Client: My target is a cytosolic fatty-acid binding protein domain-containing protein: MTDVFTGKYKLIKSTGFDEFLSELGVRPIKRQLAKSASPEIEIERSGDAWHVKSKAGLGSSEFIFKLGEEFEETRQDEAKVRSVVVQDGNKWTQTQTPVHGSKVVTIVREFKEAQMTTSVTVGSVTAVRVFDRVV

The starting design is a 79-residue minibinder: SELAIHQRQLEILRKKLVAILIKILAAYKAVVAANPGGGEGAKKKRKKAKALRDYEEEQLNPIYMKQKRKVDAARRREQ

Predicted structure:
């Protein structure tokens, strides 16, 4: 049996995402463009590195990480963040700590046979986004 | 169909707005790069550039929402 994380995922439900982005300080037009996207996520493993590709209407992105090792990325509020992803069973927990500023984002991804559920939290605001596994 | 026409128009608008947002960000970044450091003049110029960026971005939202409302109305008529 291979891992539970590898696959393609398509967004089917999103609750609270506008409120999350607003709490993060993302301005209205950018929130509208983000909400209108229907991202498809592809997760692949290469050795001990994970490749996460996201395709949405605004473009595509890819990030690569090893569990437990920090990496840098640019967040939706344009902040530079240091990220780390840790695994606990069928869950990934990603913590985004800004290089400047105080808004820490926690992303919990729970992987199941048919779905991946993503919970994103900043301060007291949590959004939940559900993805169907396509393959 | 009416819905498909409005959806196509919204997608064209989204691409235009993304292009405008890229230009707004580039203009802001250019001012920041030209005005580094902790001096009062440089801080003021960066603050003014940030306010202009925010203002210009804010002007785009009503344009997007006008077309989105057309899509939403057409969707309701087809349900």
């Amino acid at each position: 049996m291979t891992d539970v994380f590898t696959g393609k995922y398509k967004l089917i439900k999103s609750t609270g995402f506008d409120e999350f982005l607003s709490e993060l300080g993302v301005r209205p037009i950018k929130r509208q463009l983000a909400k209108s996207a229907s991202p498809e996520i592809e997760i692949e493993r290469s050795g001990d590195a994970w490749h996460v590709k996201s395709k949405a209407g605004l473009g595509s992105s890819e990030f690569i990480f090893k569990l437990g090792e920090e990496f840098e990325e640019t967040r939706q509020d344009e902040a530079k963040v240091r990220s780390v992803v840790v695994q606990d069973g069928n869950k990934w927990t990603q913590t985004q700590t800004p290089v400047h500023g105080s808004k820490v984002v926690t992303i919990v991804r729970e992987f199941k046979e048919a779905q991946m559920t993503t919970s994103v939290t900043v301060g007291s605001v949590t959004a939940v986004r559900v993805f169907d596994r396509v393959v | 169909s009416e819905l498909a026409i409005h959806q196509r128009q919204l997608e064209i608008l989204r691409k235009k707005l993304v292009a405008i947002l890229i230009k707004i960000l580039a203009a802001y970044k250019a001012v920041v790069a030209a005005n580094p450091g902790g001096g009062e003049g440089a801080k003021k110029k960066r603050k003014k550039a940030k306010a202009l960026r925010d203002y210009e971005e804010e002007q785009l939202n009503p344009i997007y929402m006008k077309q989105k409302r057309k899509v939403d109305a057409a969707r309701r008529r087809e349900q």

How does it sit on the target?

Consultant: The structures and binding effects here all come from computation, not measurement. Two binder helices meet a target helix and its neighbouring loops. On binder helix 1, Arg14 lies against target Leu33 and hydrogen-bonds to Ser36, while Leu21 rests on target Ile29 and Lys30.

On helix 2, Leu60, Asn61, Tyr64 and Met65 together cover target Pro28, Ile29, Gln32 and Leu33. Salt bridges join binder Arg53 to target Glu78, binder Asp54 and Glu58 to target Arg27, and binder Glu57 to target Lys30.

Client: What does the first step, L21A+D54E, do?

Consultant: It is predicted to impair binding severely. Alanine shortens the side chain that reached target Ile29 and Lys30, and glutamate lengthens the one paired with target Arg27. No reliable bound arrangement emerges, and neither mutation can be blamed alone.

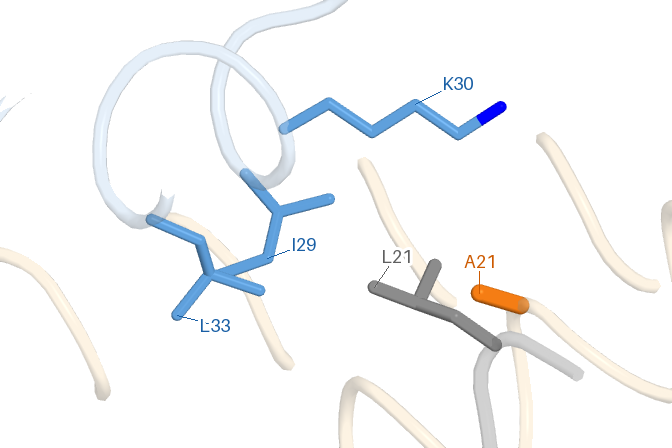
L21A overlaid on the earlier pose, with the old side chain gray, the new one orange, and target Ile29, Lys30 and Leu33 blue. The close-ups each come from a single predicted structure, whose polar contacts are dashed; a bond that most other predictions lack is treated as absent in the text.

Client: What about E57W+Y64S?

Consultant: The predicted effect is strongly negative. Tryptophan cannot keep the salt bridge to target Lys30, and serine lacks the ring that covered target Ile29, Gln32 and Leu33. Either loss could matter, and the binder's placement becomes uncertain.

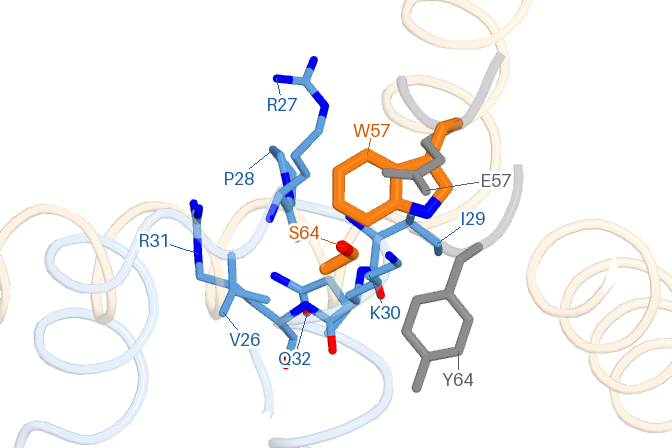
E57W+Y64S overlaid on the earlier pose, with target residues Val26 through Gln32.

Client: And L60K?

Consultant: Predicted binding is greatly reduced, with no dependable placement. Binder Leu60 sits against target Ile29, so lysine probably brings a charge where a nonpolar partner fits better.

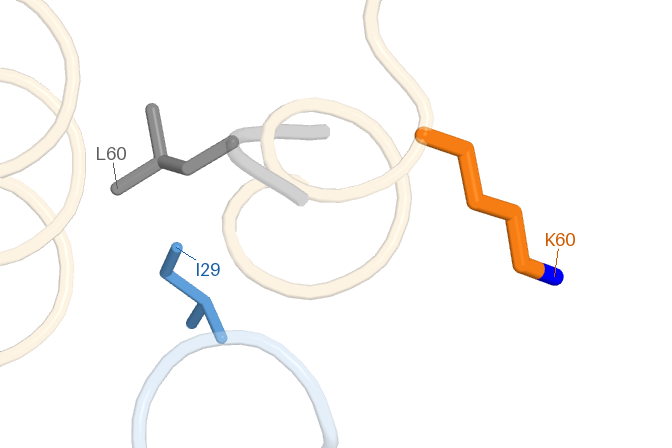
L60K overlaid on the earlier pose, beside target Ile29.

Client: How does L21P fare?

Consultant: It is predicted to be very damaging, leaving no clear bound position. Proline gives up leucine's reach toward target Ile29 and Lys30. Lacking a backbone amide hydrogen, it may also distort helix 1.

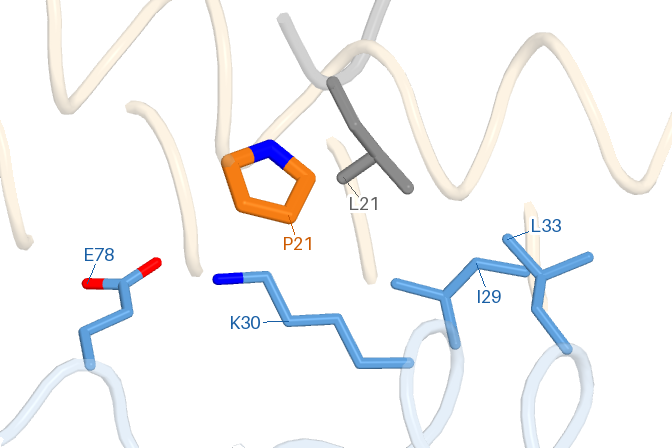
L21P overlaid on the earlier pose, with target Ile29, Lys30, Leu33 and Glu78.

Client: What happens with Y64Q?

Consultant: Predicted binding is sharply reduced, and the complex is too uncertain to assign new contacts. Flexible, polar glutamine presumably cannot replace a flat ring against target Ile29, Gln32 and Leu33.

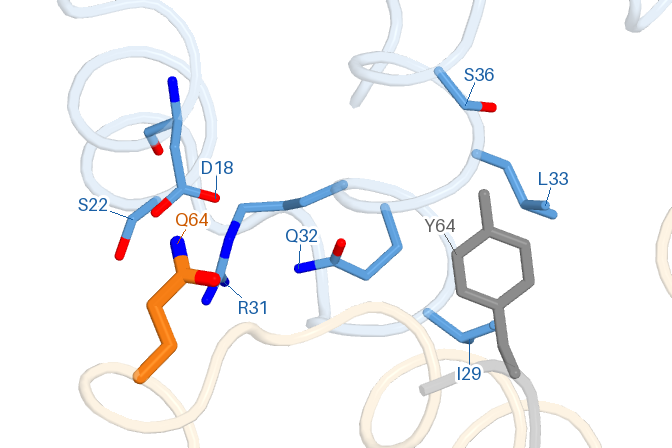
Y64Q overlaid on the earlier pose, with target residues including Ile29, Gln32 and Leu33.

Client: And Y64W?

Consultant: It is predicted to improve binding greatly, and this variant replaces the start as the current lead. Trp64 keeps tyrosine's contacts with target Ile29, Gln32 and Leu33 and adds Ser36, suggesting that the larger ring covers this helix face more fully.

Binder Arg14 also settles against target Ser36 and Ala37 and hydrogen-bonds to the Gly57 backbone. In exchange, binder Leu21 leaves target Ile29, binder Asp54 lies less snugly against target Arg27, and binder Glu57 loses its bridge to target Lys30.

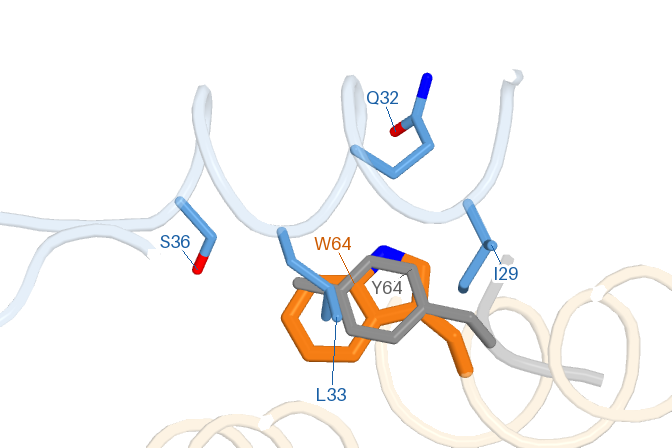
Y64W with target Ile29, Gln32, Leu33 and Ser36.

Client: What does L25S+N61L do on that background?

Consultant: The pair is predicted to be advantageous, so both mutations join Y64W in the current lead. On helix 1, Ser25 only grazes target Glu78, which leucine leaned against. Leu61 covers target Pro28 and Ile29, where Asn61 in the previous lead reached only Ile29, and binder Met65 picks up contact with target Gln32. Leucine plausibly suits the nonpolar proline and isoleucine, but this step alone cannot divide the credit.

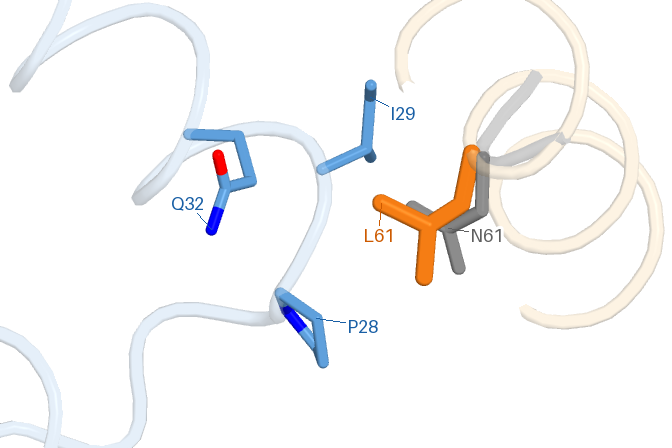
N61L with target Pro28, Ile29 and Gln32.

Client: How about R53N+E57I?

Consultant: Predicted binding is essentially unchanged, and the current lead stays. Asn53 drops the salt bridge to target Glu78, though binder Lys29 forms one instead. Binder Glu57, which in this lead pairs with target Arg27 but sits near the like-charged Glu78, becomes an isoleucine resting against Arg27. The gains and losses may cancel.

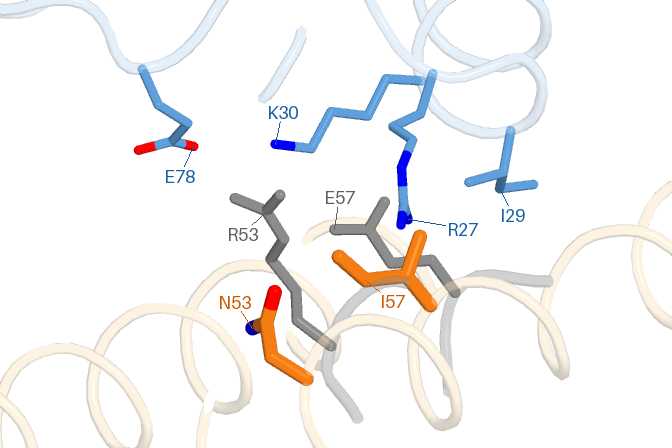
R53N+E57I with target Arg27, Ile29, Lys30 and Glu78.

Client: What if S25L puts the leucine back?

Consultant: The predicted effect is neutral, so Ser25 stays. Leucine regains its contact with target Glu78, and binder Asp54 adds a backbone hydrogen bond with target Arg27, without evident benefit. This points to N61L as the source of the earlier pair's gain.

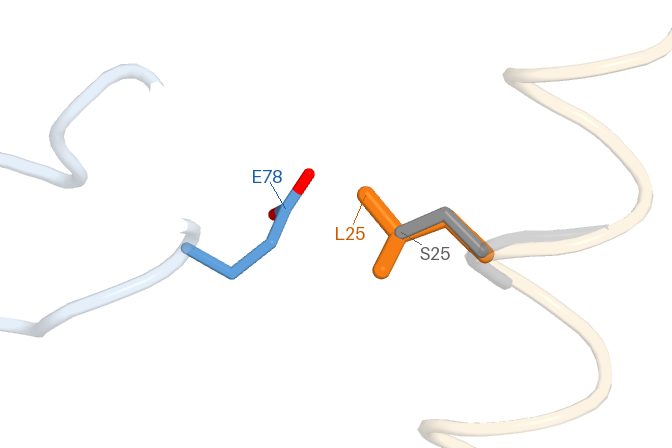
S25L beside target Glu78.

Client: What does R14P do?

Consultant: It is predicted to impair binding. In the current lead, Arg14 lies along target Leu33, Ser36 and Ala37 and hydrogen-bonds to the loop backbone at Ala56 and Gly57. Proline touches target Leu33 and Leu58 but cannot donate those bonds, a likely reason for the decline. Binder Trp64 also loses target Ile29, and binder Met65 loses target Gln32.

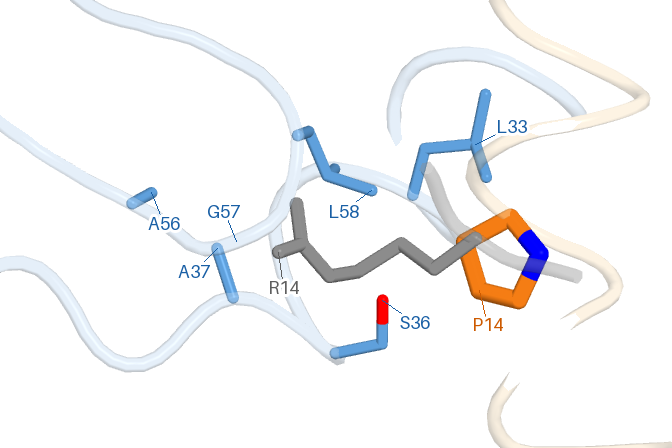
R14P with target Leu33, Ser36, Ala37, Ala56, Gly57 and Leu58.

Client: And W64N?

Consultant: The predicted effect is strongly negative, with no trustworthy bound arrangement. Asparagine seems too small and polar to span target Ile29, Gln32, Leu33 and Ser36. Together with the glutamine variant, this suggests that binder position 64 needs a broad aromatic surface.

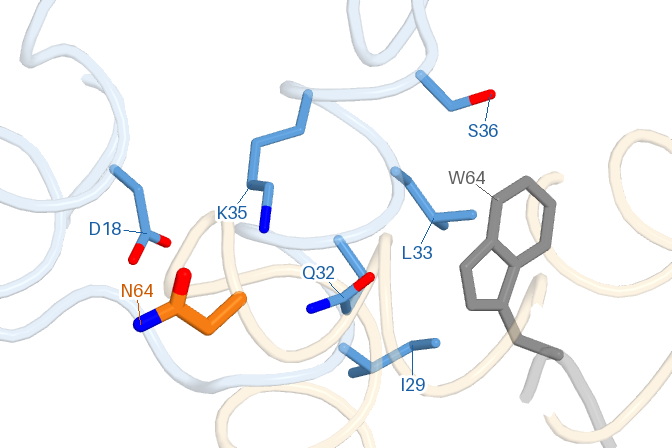
W64N overlaid on the earlier pose, with target residues including Ile29, Gln32, Leu33 and Ser36.

Client: How does S25A compare?

Consultant: It is predicted to be tolerated, without a gain, and is not kept. Alanine, like serine, hardly reaches target Glu78. With three side chains faring alike, binder position 25 appears to contribute little.

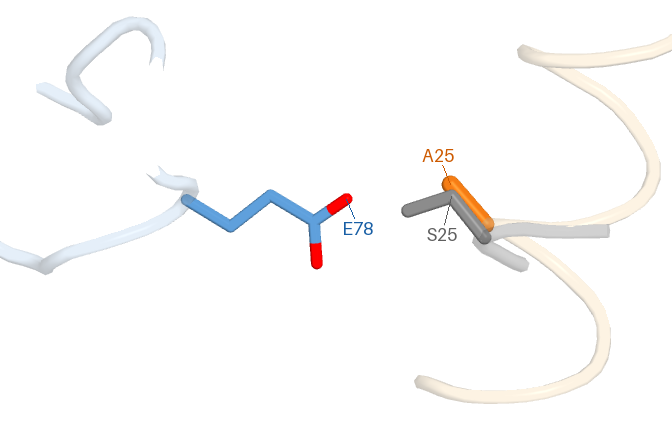
S25A beside target Glu78.

Client: What about R14I?

Consultant: Predicted binding is reduced. Isoleucine meets target Leu33 and Leu58, as proline does, and likewise forfeits the hydrogen bonds to the loop. Binder Trp64 loses target Leu33 and Ser36, and binder Met65 loses target Gln32. Since isoleucine fits a helix far more readily than proline, the missing arginine contacts are a likelier shared cause than helix distortion.

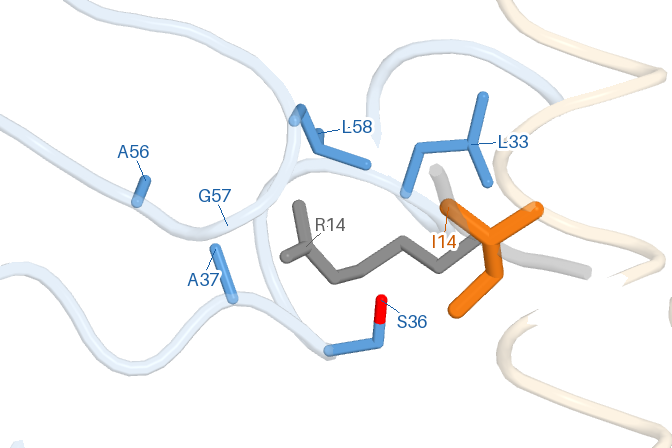
R14I with target Leu33, Ser36, Ala37, Ala56, Gly57 and Leu58.

Client: What comes of E57N?

Consultant: Predicted binding is about the same, so the current lead stands. Asn57 gives up both the attraction to target Arg27 and the repulsion from Glu78, and merely brushes Pro28. Binder Arg53 and Asp54 lose their salt bridges, and Arg14 slips off target Ser36. However, binder Glu56 now pairs with target Arg27 and touches Ile29, suggesting that this charged patch can compensate by changing partners.

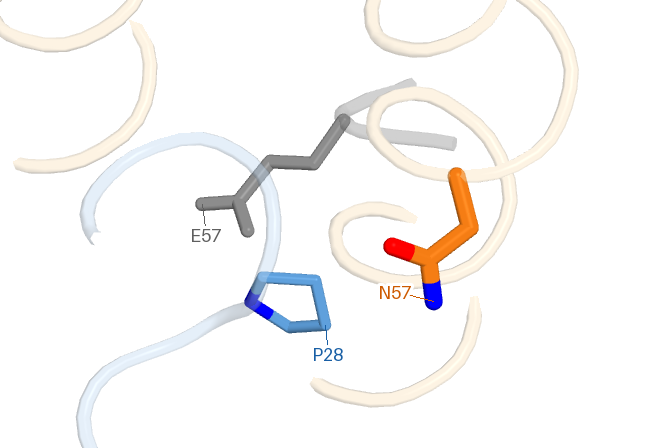
E57N near target Pro28, with the old binder overlaid on the new pose.

Client: And V18M?

Consultant: It is predicted to be damaging. Val18, on helix 1, rests against target Leu58. Methionine keeps that contact and adds target Leu33, but binder Arg14 loses its contact with target Ser36. The longer side chain may crowd the arginine one helical turn away.

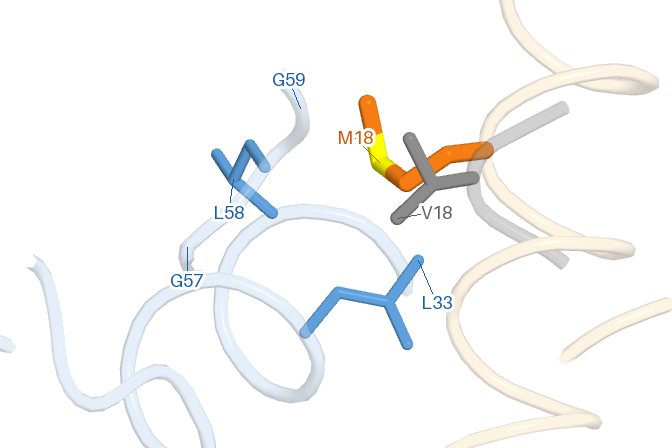
V18M with target Leu33, Gly57, Leu58 and Gly59.

Client: What is the effect of L61D?

Consultant: The predicted effect is negative. Leucine covers target Pro28 and Ile29, whereas aspartate scarcely reaches Ile29, and binder Met65 parts from target Gln32. A short, charged side chain is probably a poor match for this nonpolar spot.

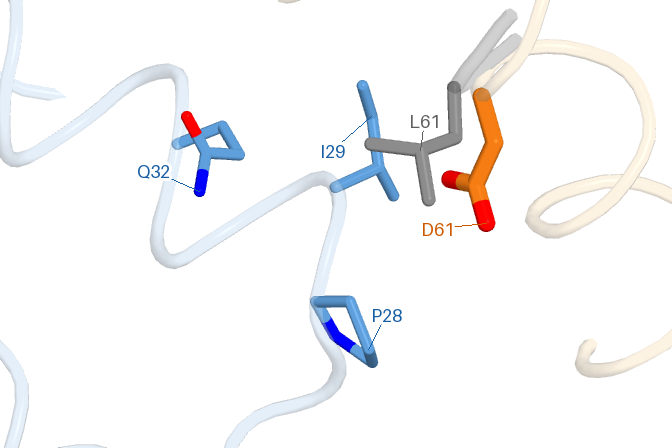
L61D with target Pro28, Ile29 and Gln32.

Client: Which design comes out best overall?

Consultant: The one carrying L25S+N61L+Y64W, whose predicted binding is greatly improved over the start: SELAIHQRQLEILRKKLVAILIKISAAYKAVVAANPGGGEGAKKKRKKAKALRDYEEEQLLPIWMKQKRKVDAARRREQ

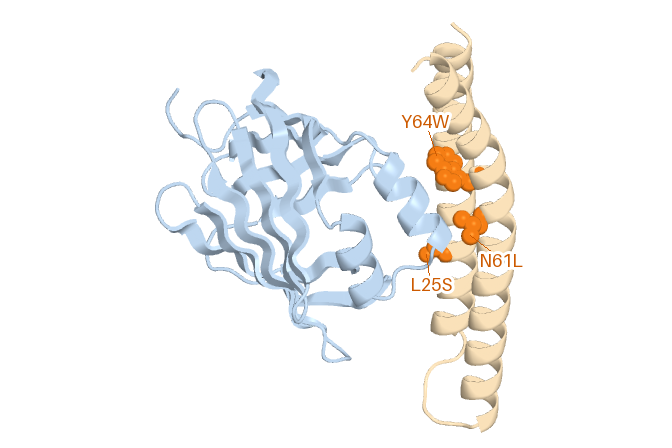
The whole final complex, with the target pale blue, the binder pale orange, and the side chains changed by L25S+N61L+Y64W as orange spheres.

Client: So what does this target want from a binder?

Consultant: The predictions favor nonpolar coverage of the target helix around Pro28, Ile29 and Leu33. On the binder, that means a large aromatic at position 64, tryptophan ahead of tyrosine, with leucines at 60 and 61 and probably at 21. They also favor arginine at 14, which can hydrogen-bond to the target backbone at Ala56 and Gly57, and compact valine over methionine at 18.

Binder positions 25, 53 and 57, facing target Arg27 and Glu78, appear more forgiving. The predictions argue against smaller polar residues at 64, lysine at 60, aspartate at 61, proline at 14 or 21, and trading Arg14's hydrogen bonds for nonpolar contact alone.